# Fitting a minibinder to a Spi protease inhibitor domain

An exposed strand edge poses a double chemical problem. Its backbone needs hydrogen-bond partners in register, while the nonpolar side chains beside it need a surface that fits them closely enough to displace water. Here that site belongs to the Spi protease inhibitor domain-containing protein of a Saprospiraceae bacterium, and the binder is 87 residues long.

Target sequence, possibly one domain of the protein: MPAENFSPDTGSFITLSTAEDMVADWVSNFGPASNSNPKATAFGSNKIQDILDQSGCVGLRIYNGYDDGNRKLVIVGVDEDGNDLTGGYILDAGSPCPPMCAPNNSIN

Starting binder: SPSLHPGPGITATIWVPREPPRTADIELEAGPVPMSPEAEEDLLSAIVQIARFLRARGYEPRLLPLADPDHEALRRFRRELERRLAQ

Co-folded model of the target and the binder:
């Protein structure tokens, strides 16, 4: 019953110590972060909202891709027939970390 | 149709209906080529970020049943996504 467990309050806040352990586990499994192995991608909420506000848009589709050997994500709007809104906004990947990282902290 | 073709690995569509109920219905499809674990992690993280953004705006995230329930990589991916969204 996966859908029944998701509500406006789904998810939980975690401690910094828990986040530190999760990031350390990532490095253990995938190696050090680098431009070709980013550990995070930030998305601007305004850009996601811009896609959703397009006429006829009822969703987002996320594609995997590569650009010069770097992993990238591409996000497009979709209409109710499942067509990609390729004439509208096409969002390239957000801001991968590296190189677009927060200032140094215990989880960066 | 003008829809983009599925990517080489897993493609996610997050349906956000204009009419109630307010949901963010997450649909997963397998492409013809397996993804690296790193690419799977990129996609997982992106879906979670977007689902949490939508939840903050009143849309309940929901994982849709897999069209291909016997696809092992999709089942593993969906299970991990479910675990993260429950956090």
């Amino acid at each position: 019953m996966p859908a029944e467990n998701f509500s406006p309050d789904t998810g939980s806040f975690i401690t910094l110590s828990t986040a530190e352990d999760m990031v350390a586990d990532w490095v253990s499994n995938f190696g050090p972060a680098s431009n070709s192995n980013p550990k995070a991608t930030a998305f601007g909420s305004n850009k996601i909202q811009d896609i959703l506000d397009q006429s006829g848009c009822v969703g987002l589709r996320i594609y995997n891709g590569y650009d010069d050997g770097n992993r990238k994500l591409v996000i497009v709007g979709v209409d109710e027939d499942g067509n990609d809104l390729t004439g509208g906004y096409i969002l390239d990947a957000g801001s991968p970390c590296p190189p677009m990282c927060a200032p140094n902290n215990s989880i960066n | 149709s003008p829809s983009l073709h599925p990517g080489p690995g897993i493609t996610a569509t997050i349906w956000v209906p204009r009419e109630p109920p307010r949901t963010a219905d997450i649909e997963l499809e397998a492409g013809p080529v397996p993804m690296s674990p790193e690419a799977e992690e990129d996609l997982l993280s992106a879906i979670v970020q977007i689902a949490r953004f939508l939840r903050a705006r009143g849309y309940e995230p929901r994982l849709l049943p897999l069209a291909d329930p016997d696809h092992e990589a999709l089942r593993r991916f969906r299970r991990e996504l479910e675990r993260r969204l429950a956090q």

Initially, the binder's first strand pairs with target V58, L60 and I62, and its first helix lies against target F43, I48 and I62. All structures here are computed rather than measured, as is every verdict on whether binding rises, falls or holds. Each mutant is made from, and compared with, the working design, meaning the best so far.

## Q49E

With Q49E, in the binder's first helix, computed binding goes down sharply. The glutamine hydrogen-bonds to the backbone of target T41 and rests against F43, whereas the mutant cannot be placed reliably. Glutamate adds a charge and removes a hydrogen-bond donor, which may be costly in this particular pose.

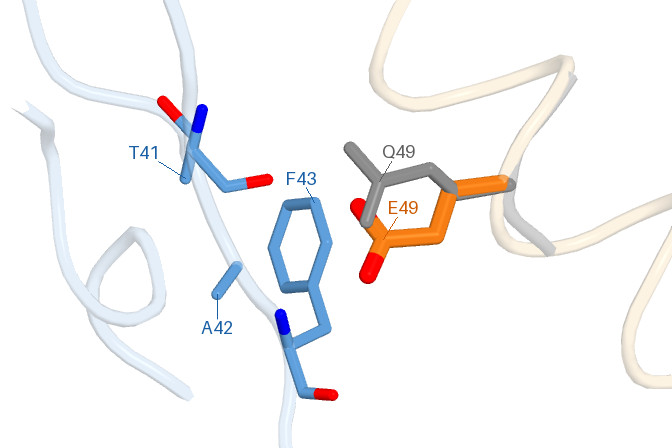
Q49E laid onto the earlier pose, with the old side chain gray, the new one orange, and target T41, A42 and F43 blue. Dashes in these pictures mark polar contacts in a single prediction; the text follows the consensus of the predictions, so the two can differ.

## P34E

Computed binding goes up with the loop replacement P34E. Neither residue has a steady target contact, but the pose shifts: binder P37 leaves target F30, and binder L63 and L85 leave target F6. Removing proline's backbone constraint may let the binder settle differently, though the contacts do not explain the gain. P34E joins the working design.

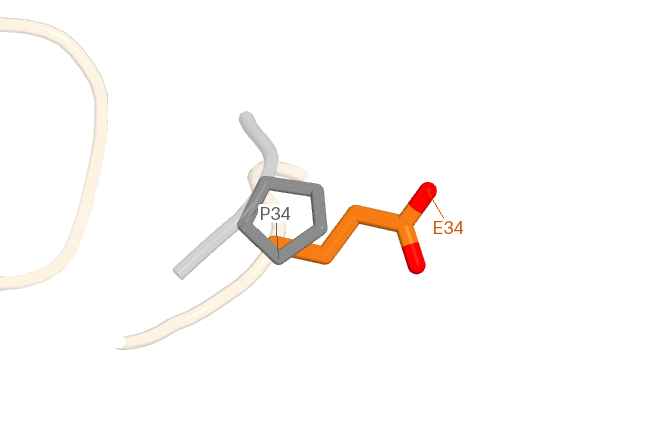
P34E, with no target residue close enough to draw.

## R18K

R18K, just past the binder's first strand, sends computed binding down. Arginine hydrogen-bonds to the backbone of target Q54 and C57, while lysine only grazes that region. Its compact amine may substitute poorly for the broad guanidinium group. The pose also shifts, and new contacts with target F6 and P8 do not compensate.

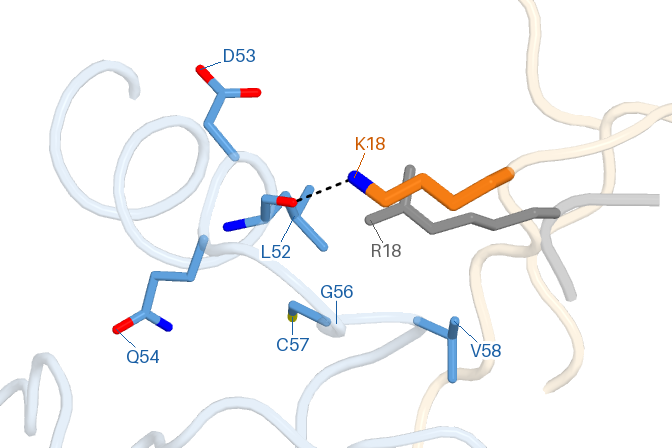
R18K beside target L52, Q54, C57 and V58.

## Q49E alongside E34

When Q49E is made in the design carrying E34, computed binding goes up. Here binder Q49 touches target F43 but already lacks its hydrogen bond to T41, so there may be less to lose. Glutamate only brushes F43, and the shifted pose brings binder L4 against target Y63, with its backbone hydrogen-bonded to target D84. Q49E is kept. The same replacement can thus have opposite effects in different backgrounds.

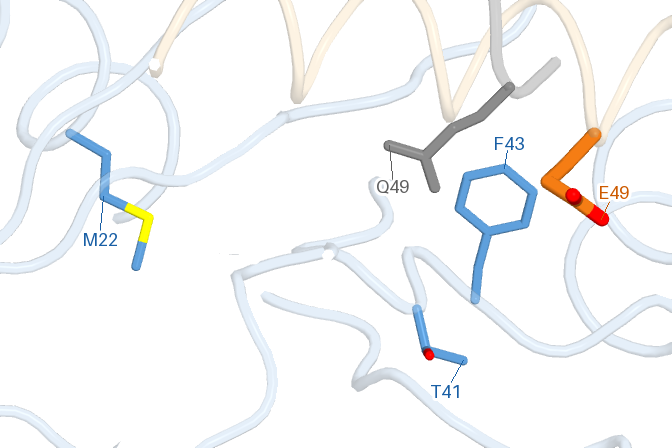
Q49E near target M22, T41 and F43.

## L43P and I47V

Together, L43P and I47V drive computed binding far down. In the binder's first helix, L43 rests on target I62 and I47 just reaches it; the mutant has no dependable pose. Proline probably disrupts the helix, but both replacements remove nonpolar bulk, and their effects are not separated.

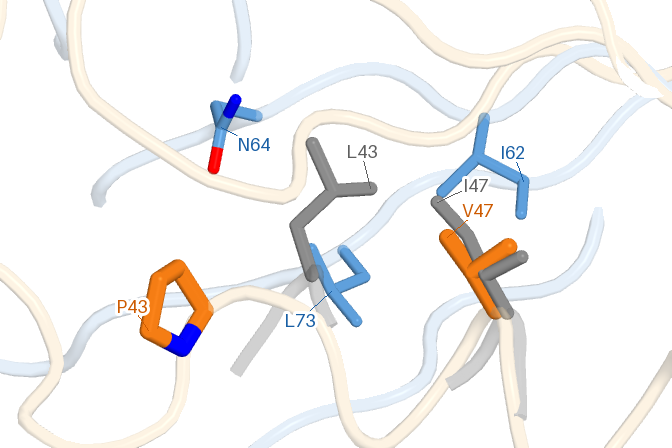
L43P and I47V on the earlier pose, near target I62, N64 and L73.

## V16L and E38Q

Computed binding falls steeply with V16L and E38Q. Binder V16 contacts target L52 and G59 and pairs with the V58 backbone, while binder E38, in the first helix, meets target S34 and R71. No convincing complex emerges for the mutant. Leucine might crowd the strand's end, or glutamine might forfeit attraction to the arginine.

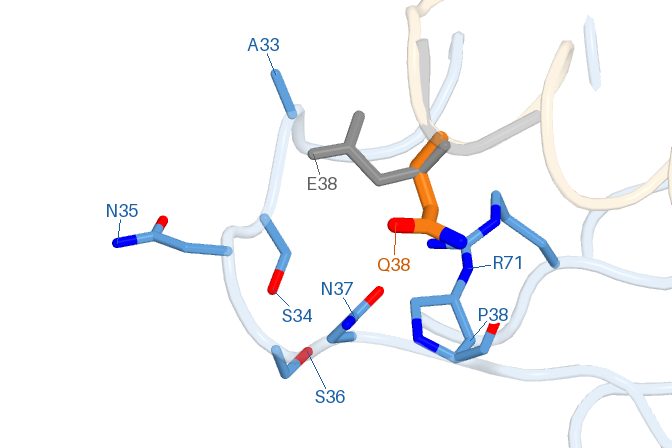
E38Q on the earlier pose, with target residues including S34 and R71.

## F53Q

F53Q brings a large drop in computed binding. The ring projects from the binder's first helix onto target S45, I48 and Q49, and without it the placement becomes uncertain. Polar, flexible glutamine is probably a poor substitute for a flat hydrophobic surface against this target helix.

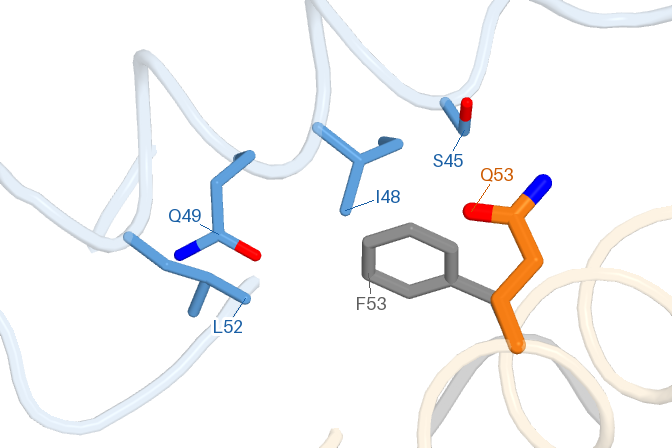
F53Q on the earlier pose, facing target S45, I48, Q49 and L52.

## L43A

With L43A, computed binding again goes far down. Alanine removes most of the side chain that meets target I62, and no reliable pose remains. Because alanine suits helices, this suggests that leucine's bulk matters in itself, and that helix disruption need not be the whole explanation for the earlier proline mutant.

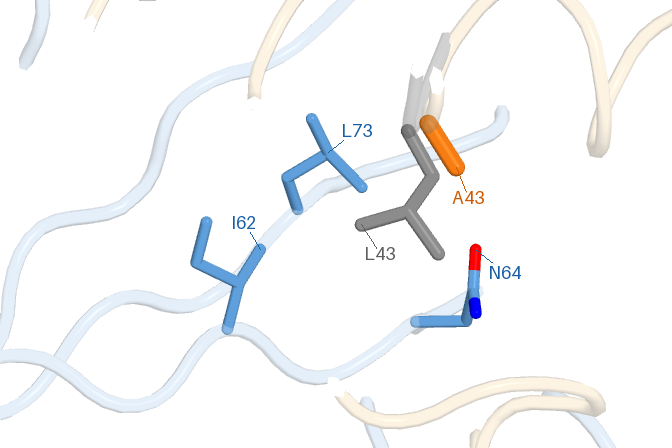
L43A on the earlier pose, beside target I62, N64 and L73.

## I14Q and D42W

Pairing I14Q with D42W lowers computed binding greatly. Binder I14 pairs with the backbone of target L60, and binder D42 forms a salt bridge from the helix to target R71. The mutant's position is unresolved. Tryptophan cannot keep that bridge, and glutamine makes the strand more polar; either could be responsible.

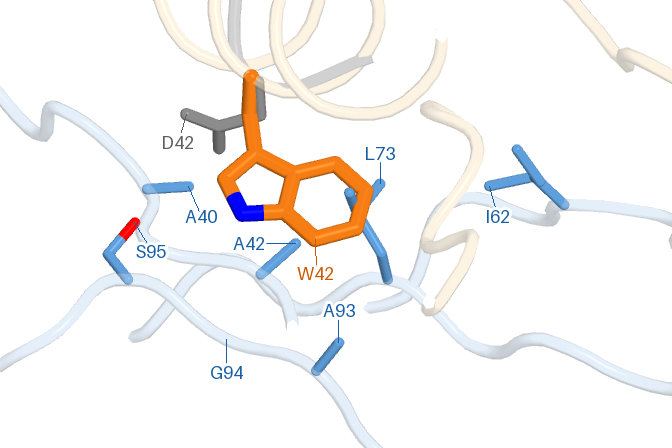
D42W on the earlier pose, among target A40, A42, I62 and L73.

## H5F

Computed binding goes down sharply for H5F, in the binder's N-terminal loop. Histidine scarcely reaches target Y63, whereas phenylalanine sits against it, and binder E49 gains contact with target F43. These contacts do not explain the loss, a reminder that added packing is no guarantee of improvement.

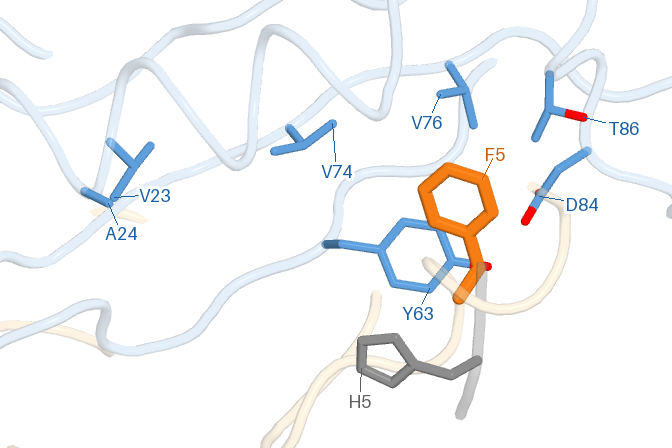
H5F near target V23, Y63 and D84.

## P2K and S3N

With P2K and S3N, computed binding goes up. Binder P2 rests on target N83, which lysine only skims. At binder position 3, serine's marginal contacts give way to an asparagine that lies against target D84 and hydrogen-bonds to its backbone. Binder D42 also gains contact with target T41. The longer amide plausibly anchors the loop, although neither replacement is tested alone. Both enter the working design.

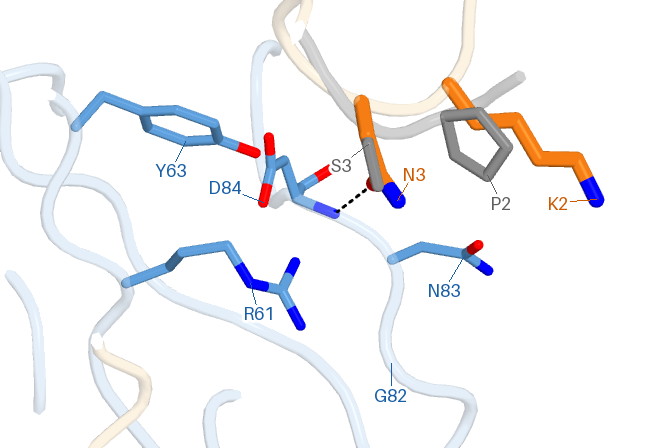
P2K and S3N near target R61, Y63, N83 and D84.

## I50F

I50F takes computed binding far down. From the binder's first helix, isoleucine nestles among target F43, I48 and L60, but the phenylalanine mutant finds no trustworthy pose. Both residues are hydrophobic, so the likely problem is fitting a larger, rigid ring into this space.

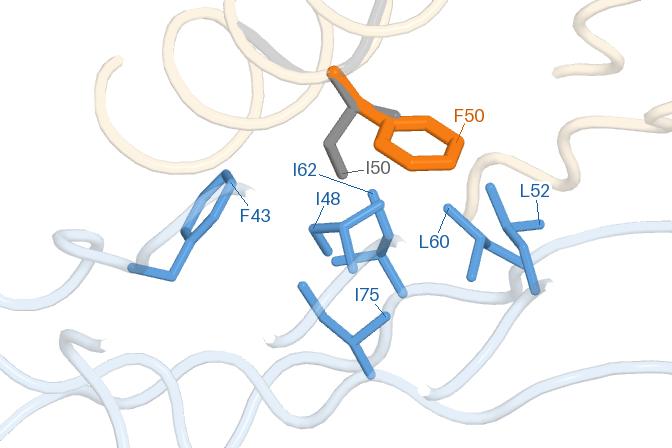
I50F on the earlier pose, among target F43, I48, L60 and I62.

## R18P and E49T

Computed binding holds roughly steady with R18P and E49T. Proline loses arginine's hydrogen bond to the target C57 backbone and most of its contact with V58. Threonine, like glutamate in the working design, rests on target F43, and binder V33 gains contact with target W26. Arginine is therefore dispensable in this combination, though opposing effects may cancel. Neither replacement is carried forward.

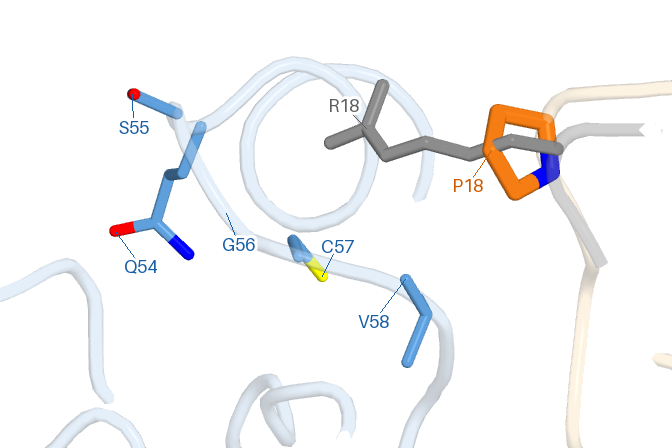
R18P beside target Q54 through V58.

## R57N

R57N, in the binder's first helix, produces a steep fall in computed binding. Arginine makes only glancing contact with target Q49, yet the mutant cannot be confidently positioned. That contact hardly explains the result; asparagine's weaker preference for helices may contribute.

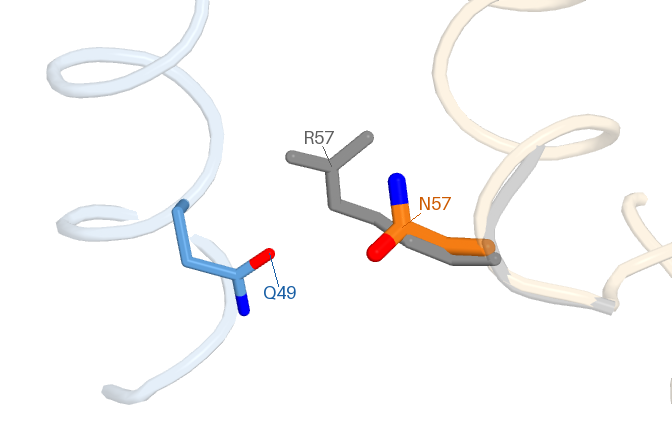
R57N on the earlier pose, near target Q49.

## A12F and T13I

Computed binding drops heavily with A12F and T13I. In the binder's first strand, A12 pairs with the backbone of target I62 and T13 hydrogen-bonds to target R61. The mutant yields no credible arrangement. A bulky ring might obstruct strand pairing, and isoleucine lacks threonine's hydroxyl, but neither cause is isolated.

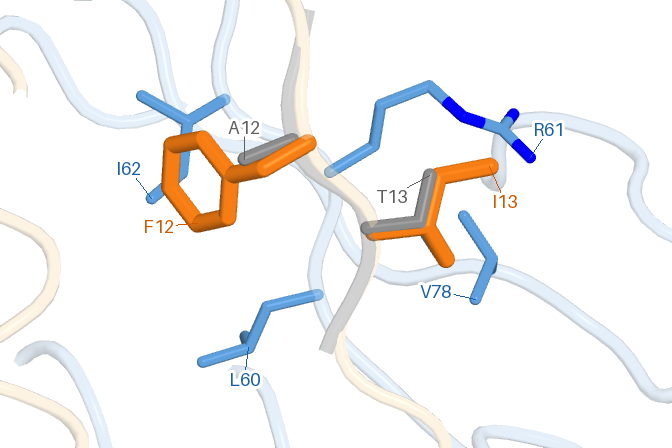
A12F and T13I on the earlier pose, with target L60, R61, I62 and V78.

## G9V

G9V pushes computed binding far down. This glycine, just before the binder's first strand, only brushes target W26, so lost contact cannot readily explain the mutant's uncertain placement. The loop may need backbone angles or clearance that branched valine cannot provide.

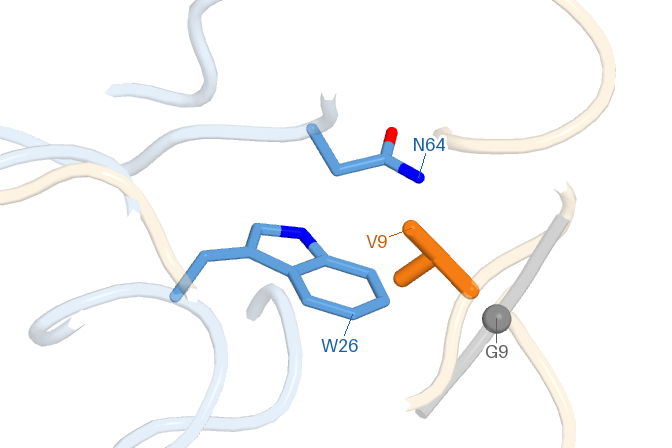
G9V on the earlier pose, near target W26 and N64.

## N3W and V16K

For N3W with V16K, computed binding goes down by a wide margin. Binder N3 hydrogen-bonds to the target D84 backbone, and binder V16 covers target L52; the mutant has no reliable pose. Tryptophan removes the amide, while lysine brings charge to a nonpolar contact. Both mutants altering V16 fare badly, but each carries another replacement.

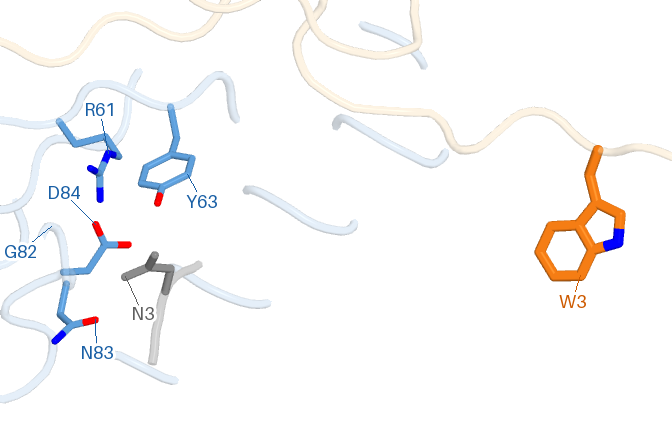
N3W on the earlier pose, beside target R61, Y63, N83 and D84.

## L4K

Computed binding goes down with L4K, in the binder's N-terminal loop. Leucine lies against target A19, E20 and Y63, with its backbone hydrogen-bonded to Y63 and D84. Lysine instead meets target G82, while binder N3 loses target D84 and binder D42 loses target T41. Leucine's nonpolar packing probably helps hold the loop in place.

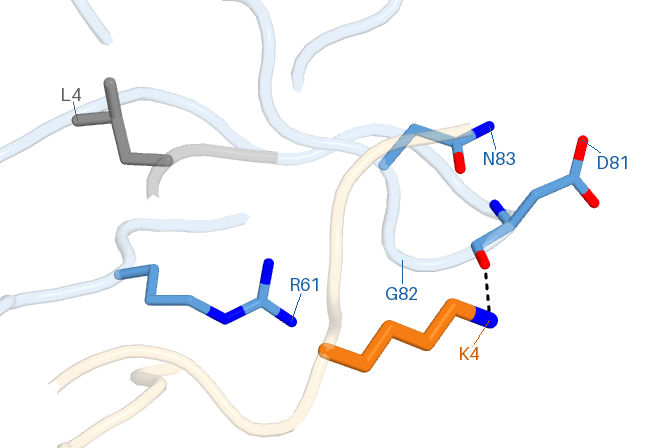
L4K with the old binder laid onto the new pose, near target R61, D81, G82 and N83.

## The final design

The best design carries P2K, S3N, P34E and Q49E. Its computed binding is far above that of the start, and its interface is predicted with confidence.

Final binder: SKNLHPGPGITATIWVPREPPRTADIELEAGPVEMSPEAEEDLLSAIVEIARFLRARGYEPRLLPLADPDHEALRRFRRELERRLAQ

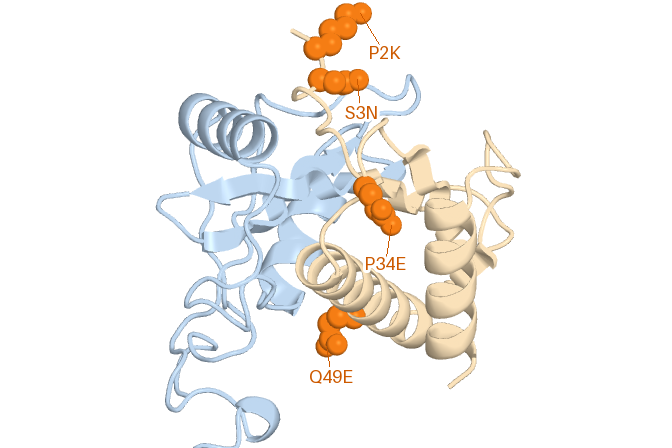
The final complex, with the target pale blue, the binder pale orange, and side chains that differ from the start as orange spheres.

## What this target wants

The predictions favor a binder whose A12, I14 and V16 backbones pair with target I62, L60 and V58, with T13 hydrogen-bonding to target R61. Alongside, they favor a helix with closely fitted hydrophobic side chains: leucine at 43 for target I62, isoleucine at 50 for target F43, I48 and L60, and phenylalanine at 53 for the target helix. Acidic binder D42 complements target R71. In the N-terminal loop, the favored design offers an amide at 3 to the target D84 backbone and leucine at 4 to target Y63.

On the binder, the predictions argue against shrinking L43, enlarging I50, making F53 polar or charging L4. They also disfavor H5F, G9V and R57N, although the original residues scarcely contact the target. Positions 18 and 49 appear to depend on context, so replacements there are best judged in the design that will carry them.